The starting design is a nanobody that sits against a largely helical face of its target, a response regulator receiver domain-containing protein from Hyphomicrobiales. All structures and binding effects described here are computed, with none measured.

Target sequence: MKSPILIVEDDTAVRDSLRMVLEIYGYAVEVFASGEALLTYKNLGGSRCVILDVNLPGASGLETLARMHAEKIAIPAIVVSGRANRDARAQAEKLKALAFFDKPIDIDALLTTLHALGT

Starting nanobody, numbered sequentially along the chain: QVKLEESGGGSVQAGGSLRLSCAASGHTYSFYAMGWFRQVPGKEREGVARIIIGYDVTWYADSVRDRFTISQDNAKNTVYLQMNSLKLEDTAIYYCTLADNFLSYYDPSSLVWGQGTQVTVSS

Co-folded model of the target and the binder:
Amino acid sequence: MKSPILIVEDDTAVRDSLRMVLEIYGYAVEVFASGEALLTYKNLGGSRCVILDVNLPGASGLETLARMHAEKIAIPAIVVSGRANRDARAQAEKLKALAFFDKPIDIDALLTTLHALGT
Amino acid sequence: QVKLEESGGGSVQAGGSLRLSCAASGHTYSFYAMGWFRQVPGKEREGVARIIIGYDVTWYADSVRDRFTISQDNAKNTVYLQMNSLKLEDTAIYYCTLADNFLSYYDPSSLVWGQGTQVTVSS
Repeated sequence: MKSPILIVEDDTAVRDSLRMVLEIYGYAVEVFASGEALLTYKNLGGSRCVILDVNLPGASGLETLARMHAEKIAIPAIVVSGRANRDARAQAEKLKALAFFDKPIDIDALLTTLHALGT
Repeated sequence: QVKLEESGGGSVQAGGSLRLSCAASGHTYSFYAMGWFRQVPGKEREGVARIIIGYDVTWYADSVRDRFTISQDNAKNTVYLQMNSLKLEDTAIYYCTLADNFLSYYDPSSLVWGQGTQVTVSS
């Protein structure tokens, strides 16, 4: 059983497209529409990494990441933002995010980042 | 028991600035959020800004982004809302809030609420 890449994105089209691309490249994927749903996932701490959109209903992706830190959930995080946002990038860096991408996501750069997580 | 002591507020002309303060006491939470909601009479309360204490992670409603700044002074257990470039539509009662779990910040019944502070912006 492979540890999944977790995707947190409320836009169904974006979420489904990203899931499909990653599955084609052989990743196991679990998807969530909110930070709240992610934080109740039973295998969260055993997952390979999480891709978090900043703009989510309820808790933002950065607030969700802060919660993961407070609960000592140490999986790698990739933060994604729908507009150029220097504050979000700085906050992601303080929270030790593995990477930060502006939307639309450069799929090749994302895949390169995920391949670097390989054991 | 958690207590919220609010200060600041008042009347200002459009384009002006105000600073709200909220001091929290009576808790020992290590991970919590503080912030403000506002309410125009006859309308639902809406979130304005919040901050995760100790992590300096902030959130702003789109209507106030780039005009309002939330900050914290951990030595005083106090958060501040700096409100610049105030508009007529910012007139409301502003409530300081505290959540011991940021997930509960989206359930008003789970929040600790201050008594509210009137902010009035006039032309």

The nanobody's Phe31 (CDR1), Tyr55 (CDR2) and Phe102 (CDR3) lie along the target helix bearing Glu63, Ala66, Arg67 and Ala70, while CDR3 also reaches target Glu36 and Leu39. Binder Arg50, Asp56 and Asp62 form salt bridges with target Glu63, Lys94 and Arg83, respectively. Each candidate is compared with the parent, the best design up to that point.

The substitution I52V in CDR2 is expected to enhance affinity greatly. Isoleucine rests against target Glu63, whereas valine only grazes Glu63 and Ala66. Binder Tyr55 loses a hydrogen bond and Asp62 its salt bridge, while binder Arg65 moves away from the like-charged target Arg83. These contacts do not readily explain the gain, though a smaller side chain may fit more easily. This candidate becomes the parent.

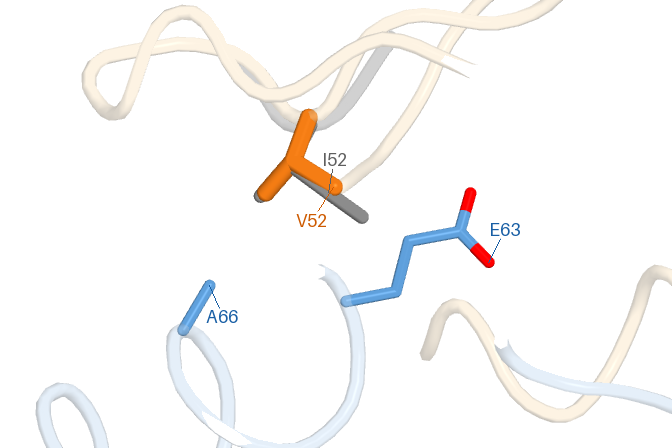
I52V beside target Glu63 and Ala66, with the old side chain in gray, the new one in orange and target residues in blue. Each close-up shows one of several predicted models, with close polar atoms joined by dashes; the text counts only contacts that most of the models share.

F102E, in CDR3, is expected to reduce affinity sharply. The phenylalanine covers target Ala59, Glu63 and Arg67, but the glutamate candidate cannot be placed reliably. Trading a nonpolar ring for a negative charge near Glu63 is a plausible cause.

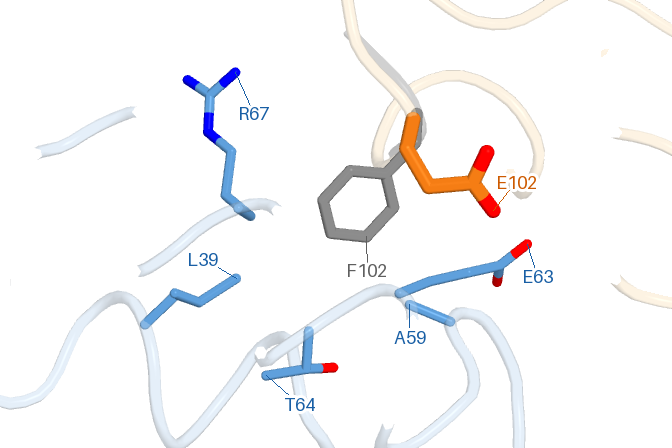
F102E laid onto the parent's pose, near target Ala59, Glu63 and Arg67.

With F102M, the expected affinity also falls. Methionine keeps the contact with target Glu63 but gives up Ala59 and Arg67, although binder Tyr55 regains its hydrogen bond to the target's Ala70 backbone. A flexible nonpolar chain seems to cover this surface less well than a ring, and Phe102 stays.

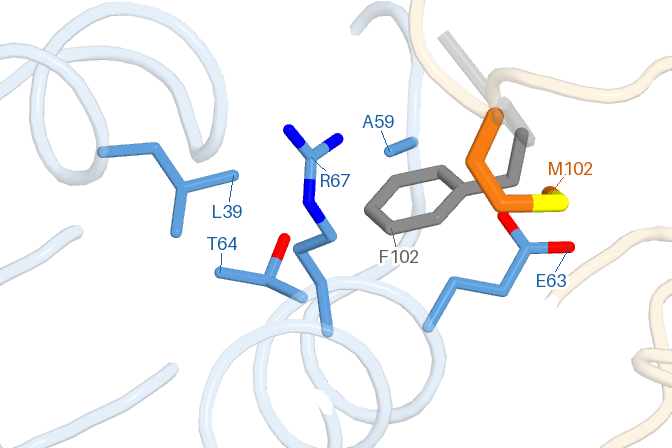
F102M near target Ala59, Glu63 and Arg67.

Together, V52Y and T58S in CDR2 are expected to reduce affinity greatly. In the parent, Val52 lightly touches the target helix and Thr58 hydrogen-bonds to target Gln91; the candidate has no dependable placement. Serine retains a hydroxyl, so crowding by tyrosine is the likelier cause, but neither change is isolated.

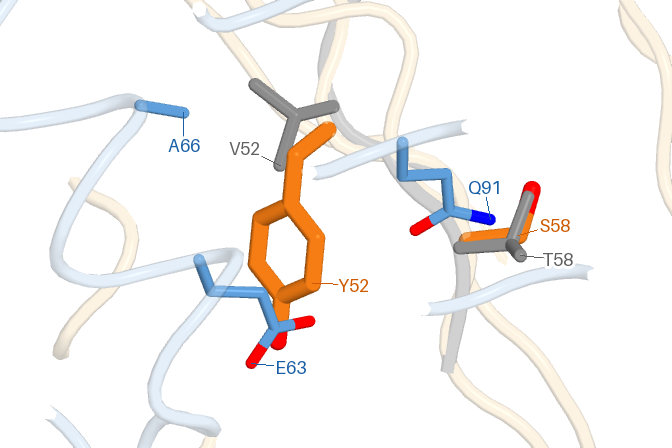
V52Y and T58S laid onto the parent's pose, near target Glu63, Ala66 and Gln91.

A candidate combining Y29F, V52L and Y106W is expected to lose much affinity, and its position on the target is uncertain. Binder Tyr29, in CDR1, has no steady contact to lose. Tyr106, in CDR3, lies against target Gly58 and Ala59 and hydrogen-bonds to the latter's backbone. Tryptophan lacks its hydroxyl and leucine enlarges position 52, so either could be responsible.

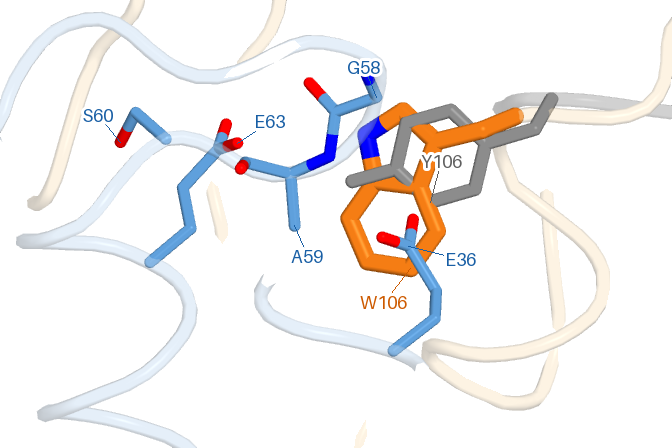
Y106W near target Glu36, Gly58 and Ala59.

For the CDR3 pair N101V and Y106H, a large enhancement of affinity is expected. Asn101 only brushes target Arg67, whereas valine settles against Ala59 and Glu63. Position 106 leaves target Gly58 and Ala59 for Glu36. Binder Asp100 gains a salt bridge with Arg67, and Phe102 now also spans target Glu36, Leu39 and Thr64. The benefit may come from this resettling of the loop, and both substitutions pass into the new parent.

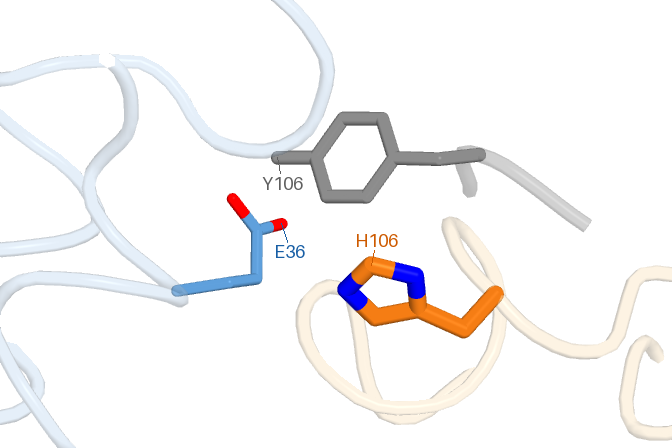
Y106H beside target Glu36, with the old binder laid onto the new pose.

Introducing T58N, F102I and H106N is expected to reduce affinity. Asn58 preserves the hydrogen bonds to target Gln91. Ile102, however, keeps Glu36, Leu39 and Arg67 while losing Ala59, Glu63 and Thr64, and Asn106 has less hold on Glu36 than histidine does. Thinner CDR3 packing probably accounts for the loss, and the parent stands.

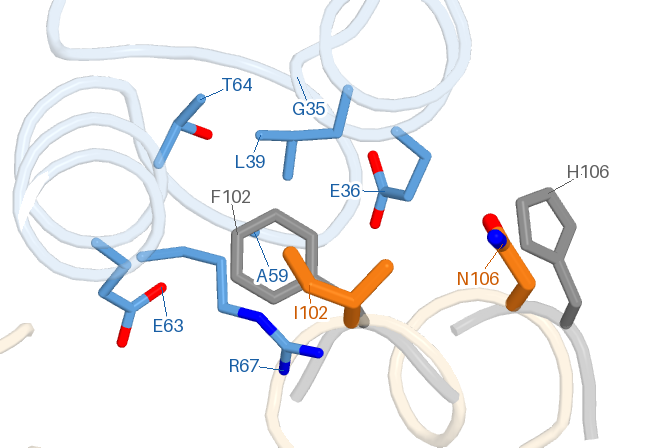
F102I and H106N near target Glu36, Leu39, Glu63 and Arg67.

F31E, in CDR1, lowers the expected affinity. Phenylalanine covers target Ala66, Arg67 and Ala70, whereas glutamate reaches only Ala70 and forms no salt bridge with Arg67. Binder Asp100 also loses its bridge to that arginine. Added contacts from binder Tyr55 and Phe102 apparently fail to compensate in this parent.

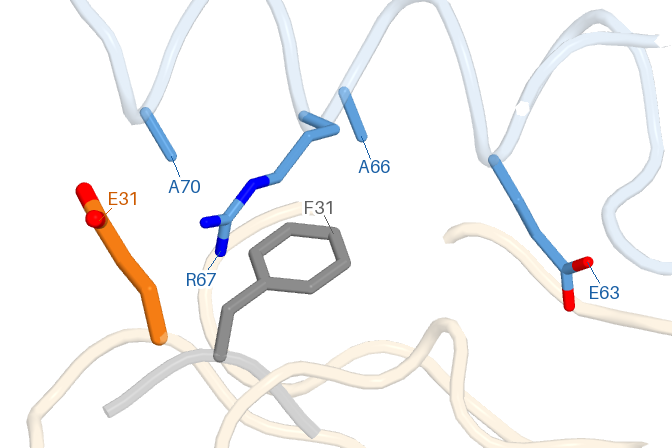
F31E near target Ala66, Arg67 and Ala70.

When F31I is paired with F102H, affinity is expected to drop steeply. The parent's two phenylalanines cover the target from Leu39 across to Ala70, and without them no trustworthy binding position emerges. Histidine is smaller and more polar, and isoleucine has no flat face, but their effects cannot be separated.

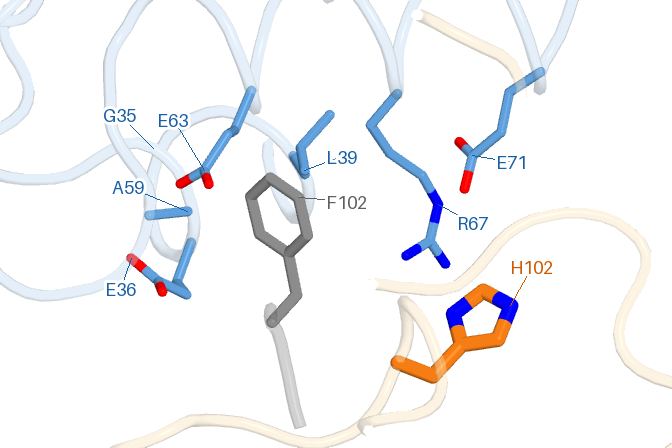
F102H laid onto the parent's pose, near target Glu36, Leu39, Glu63 and Arg67.

F31N is expected to reduce affinity. Asparagine retains target Arg67 and Ala70 but loses Ala66, while binder Tyr55 picks up target His69. As with glutamate, a polar group seems a poor replacement for the ring over these alanines, and the parent keeps Phe31.

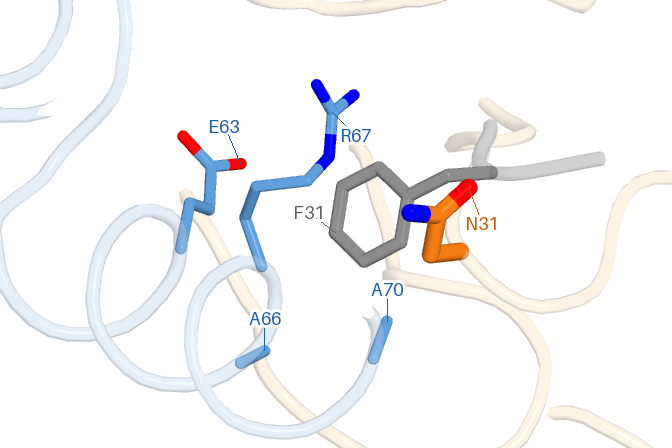
F31N near target Ala66, Arg67 and Ala70.

V52T is expected to leave affinity essentially unchanged. Valine now rests against target Glu63, and threonine touches it more lightly. Their similar branched shapes suggest that size matters more here than polarity. Valine is retained.

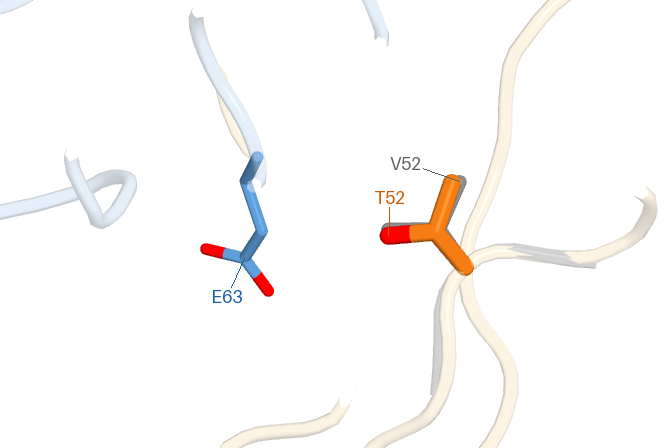
V52T beside target Glu63.

With F102G comes a large expected reduction in affinity. Of the broad patch under the ring, glycine keeps just a faint contact with target Arg67. Binder Asp100, Val101 and Tyr105 lose contacts too, suggesting that the phenylalanine also steadies its loop.

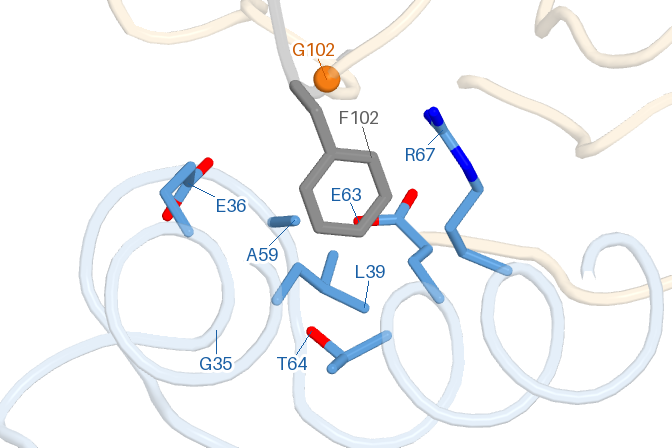
F102G near target Glu36, Leu39, Glu63 and Arg67.

R50D in CDR2, combined with Y105F in CDR3, is expected to reduce affinity severely. The salt bridge from Arg50 to target Glu63 gives way to a pair of neighboring negative charges. Tyr105 lies against target Glu36, Pro57 and Gly58, whereas phenylalanine only skims Glu36. Repulsion is the natural suspect, though both changes may contribute.

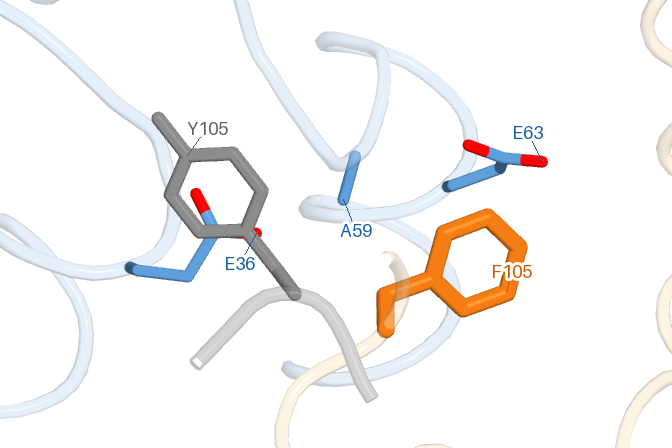
Y105F near target Glu36, Ala59 and Glu63, with the old binder laid onto the new pose.

The combination of F31E, V101N and L103Y is expected to enhance affinity. Leu103, in CDR3, has no steady contact in the parent. Tyrosine there spreads over target Glu36, Leu39, Ala59, Glu63, Thr64 and Arg67, hydrogen-bonding to Thr64 and the Glu36 backbone. Asn101 exchanges valine's packing for a hydrogen bond to Arg67, and binder Asp100 loses its salt bridge.

Tyr103 thus takes the patch previously held by Phe102, which shifts to target Ala66, Arg67 and Ala70, the former site of Phe31. Glu31 scarcely reaches Ala70. This relay may explain why F31E, unfavorable alone, is tolerated here, although no single substitution can be credited. All three are carried into the new parent.

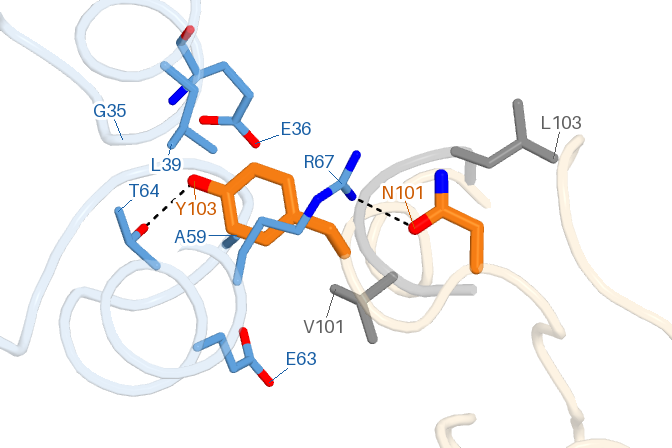
L103Y and V101N near target Glu36, Leu39, Thr64 and Arg67, with the old binder laid onto the new pose.

F102Q is expected to cost a great deal of affinity, and the candidate cannot be positioned with confidence. The ring it removes now covers target Ala66, Arg67 and Ala70, a surface that probably offers a flexible amide little to hold.

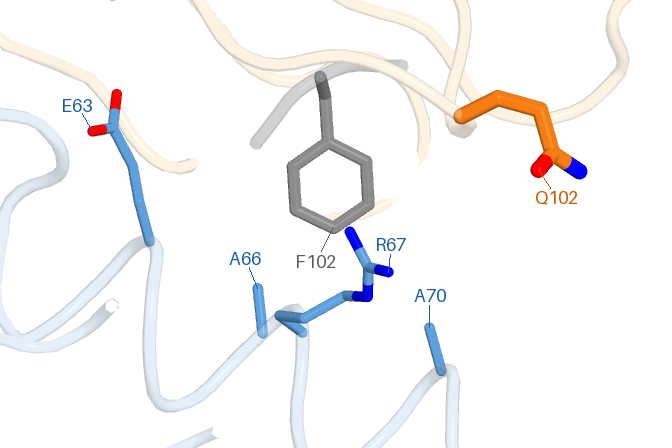
F102Q laid onto the parent's pose, near target Ala66, Arg67 and Ala70.

For V52R, the expected affinity is much reduced. Valine sits against target Glu63, but with arginine the complex has no reliable arrangement. Although the charges are complementary, the long side chain may lack room, and binder Arg50 already pairs with that glutamate.

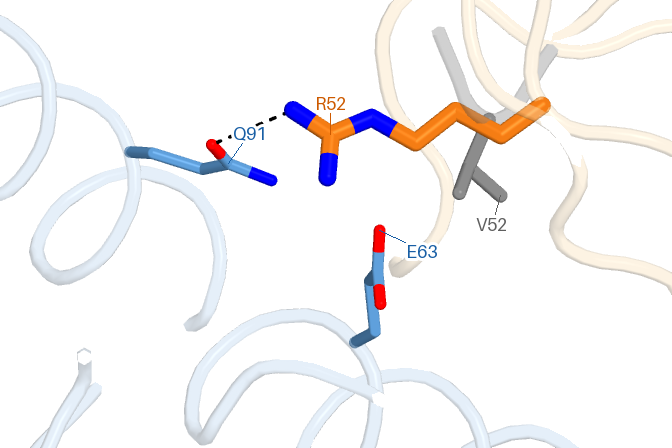
V52R near target Glu63 and Gln91.

The best design overall therefore carries F31E, I52V, L103Y and Y106H, with position 101 back to its original asparagine. Its interface is modelled with confidence, and its expected affinity is far higher than that of the starting design.

Final sequence: QVKLEESGGGSVQAGGSLRLSCAASGHTYSEYAMGWFRQVPGKEREGVARIVIGYDVTWYADSVRDRFTISQDNAKNTVYLQMNSLKLEDTAIYYCTLADNFYSYHDPSSLVWGQGTQVTVSS

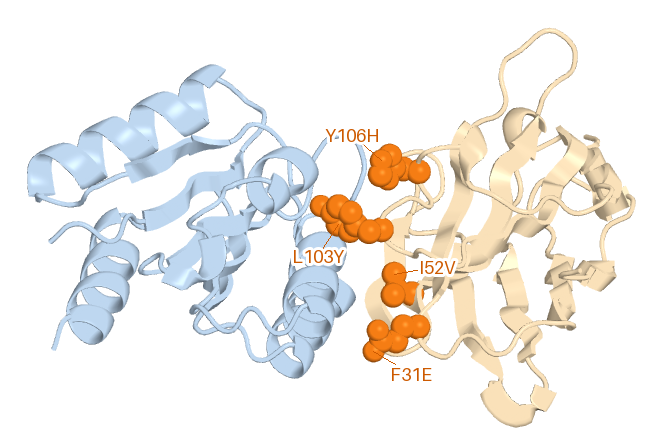
The final complex, with the target in pale blue, the binder in pale orange and side chains that differ from the start as orange spheres.

The predictions favor aromatic cover for two neighboring target patches. Binder Phe102 lies over Ala66, Arg67 and Ala70, with Tyr55 alongside, while Tyr103 fills the patch around Leu39 and Thr64 and anchors its hydroxyl-bearing side chain through hydrogen bonds. Position 52 is best kept small and branched, as valine or threonine. Around this core, the favored design pairs binder Arg50 with target Glu63, Asp56 with Lys94 and Asp62 with Arg83, and forms hydrogen bonds from binder Thr58 to Gln91, Asn101 to Arg67 and His106 to Glu36.

The predictions argue against replacing Phe102, placing a bulky residue at 52, or removing the ring at 31 unless another ring takes over its patch. A negative charge facing target Glu63 also appears best avoided.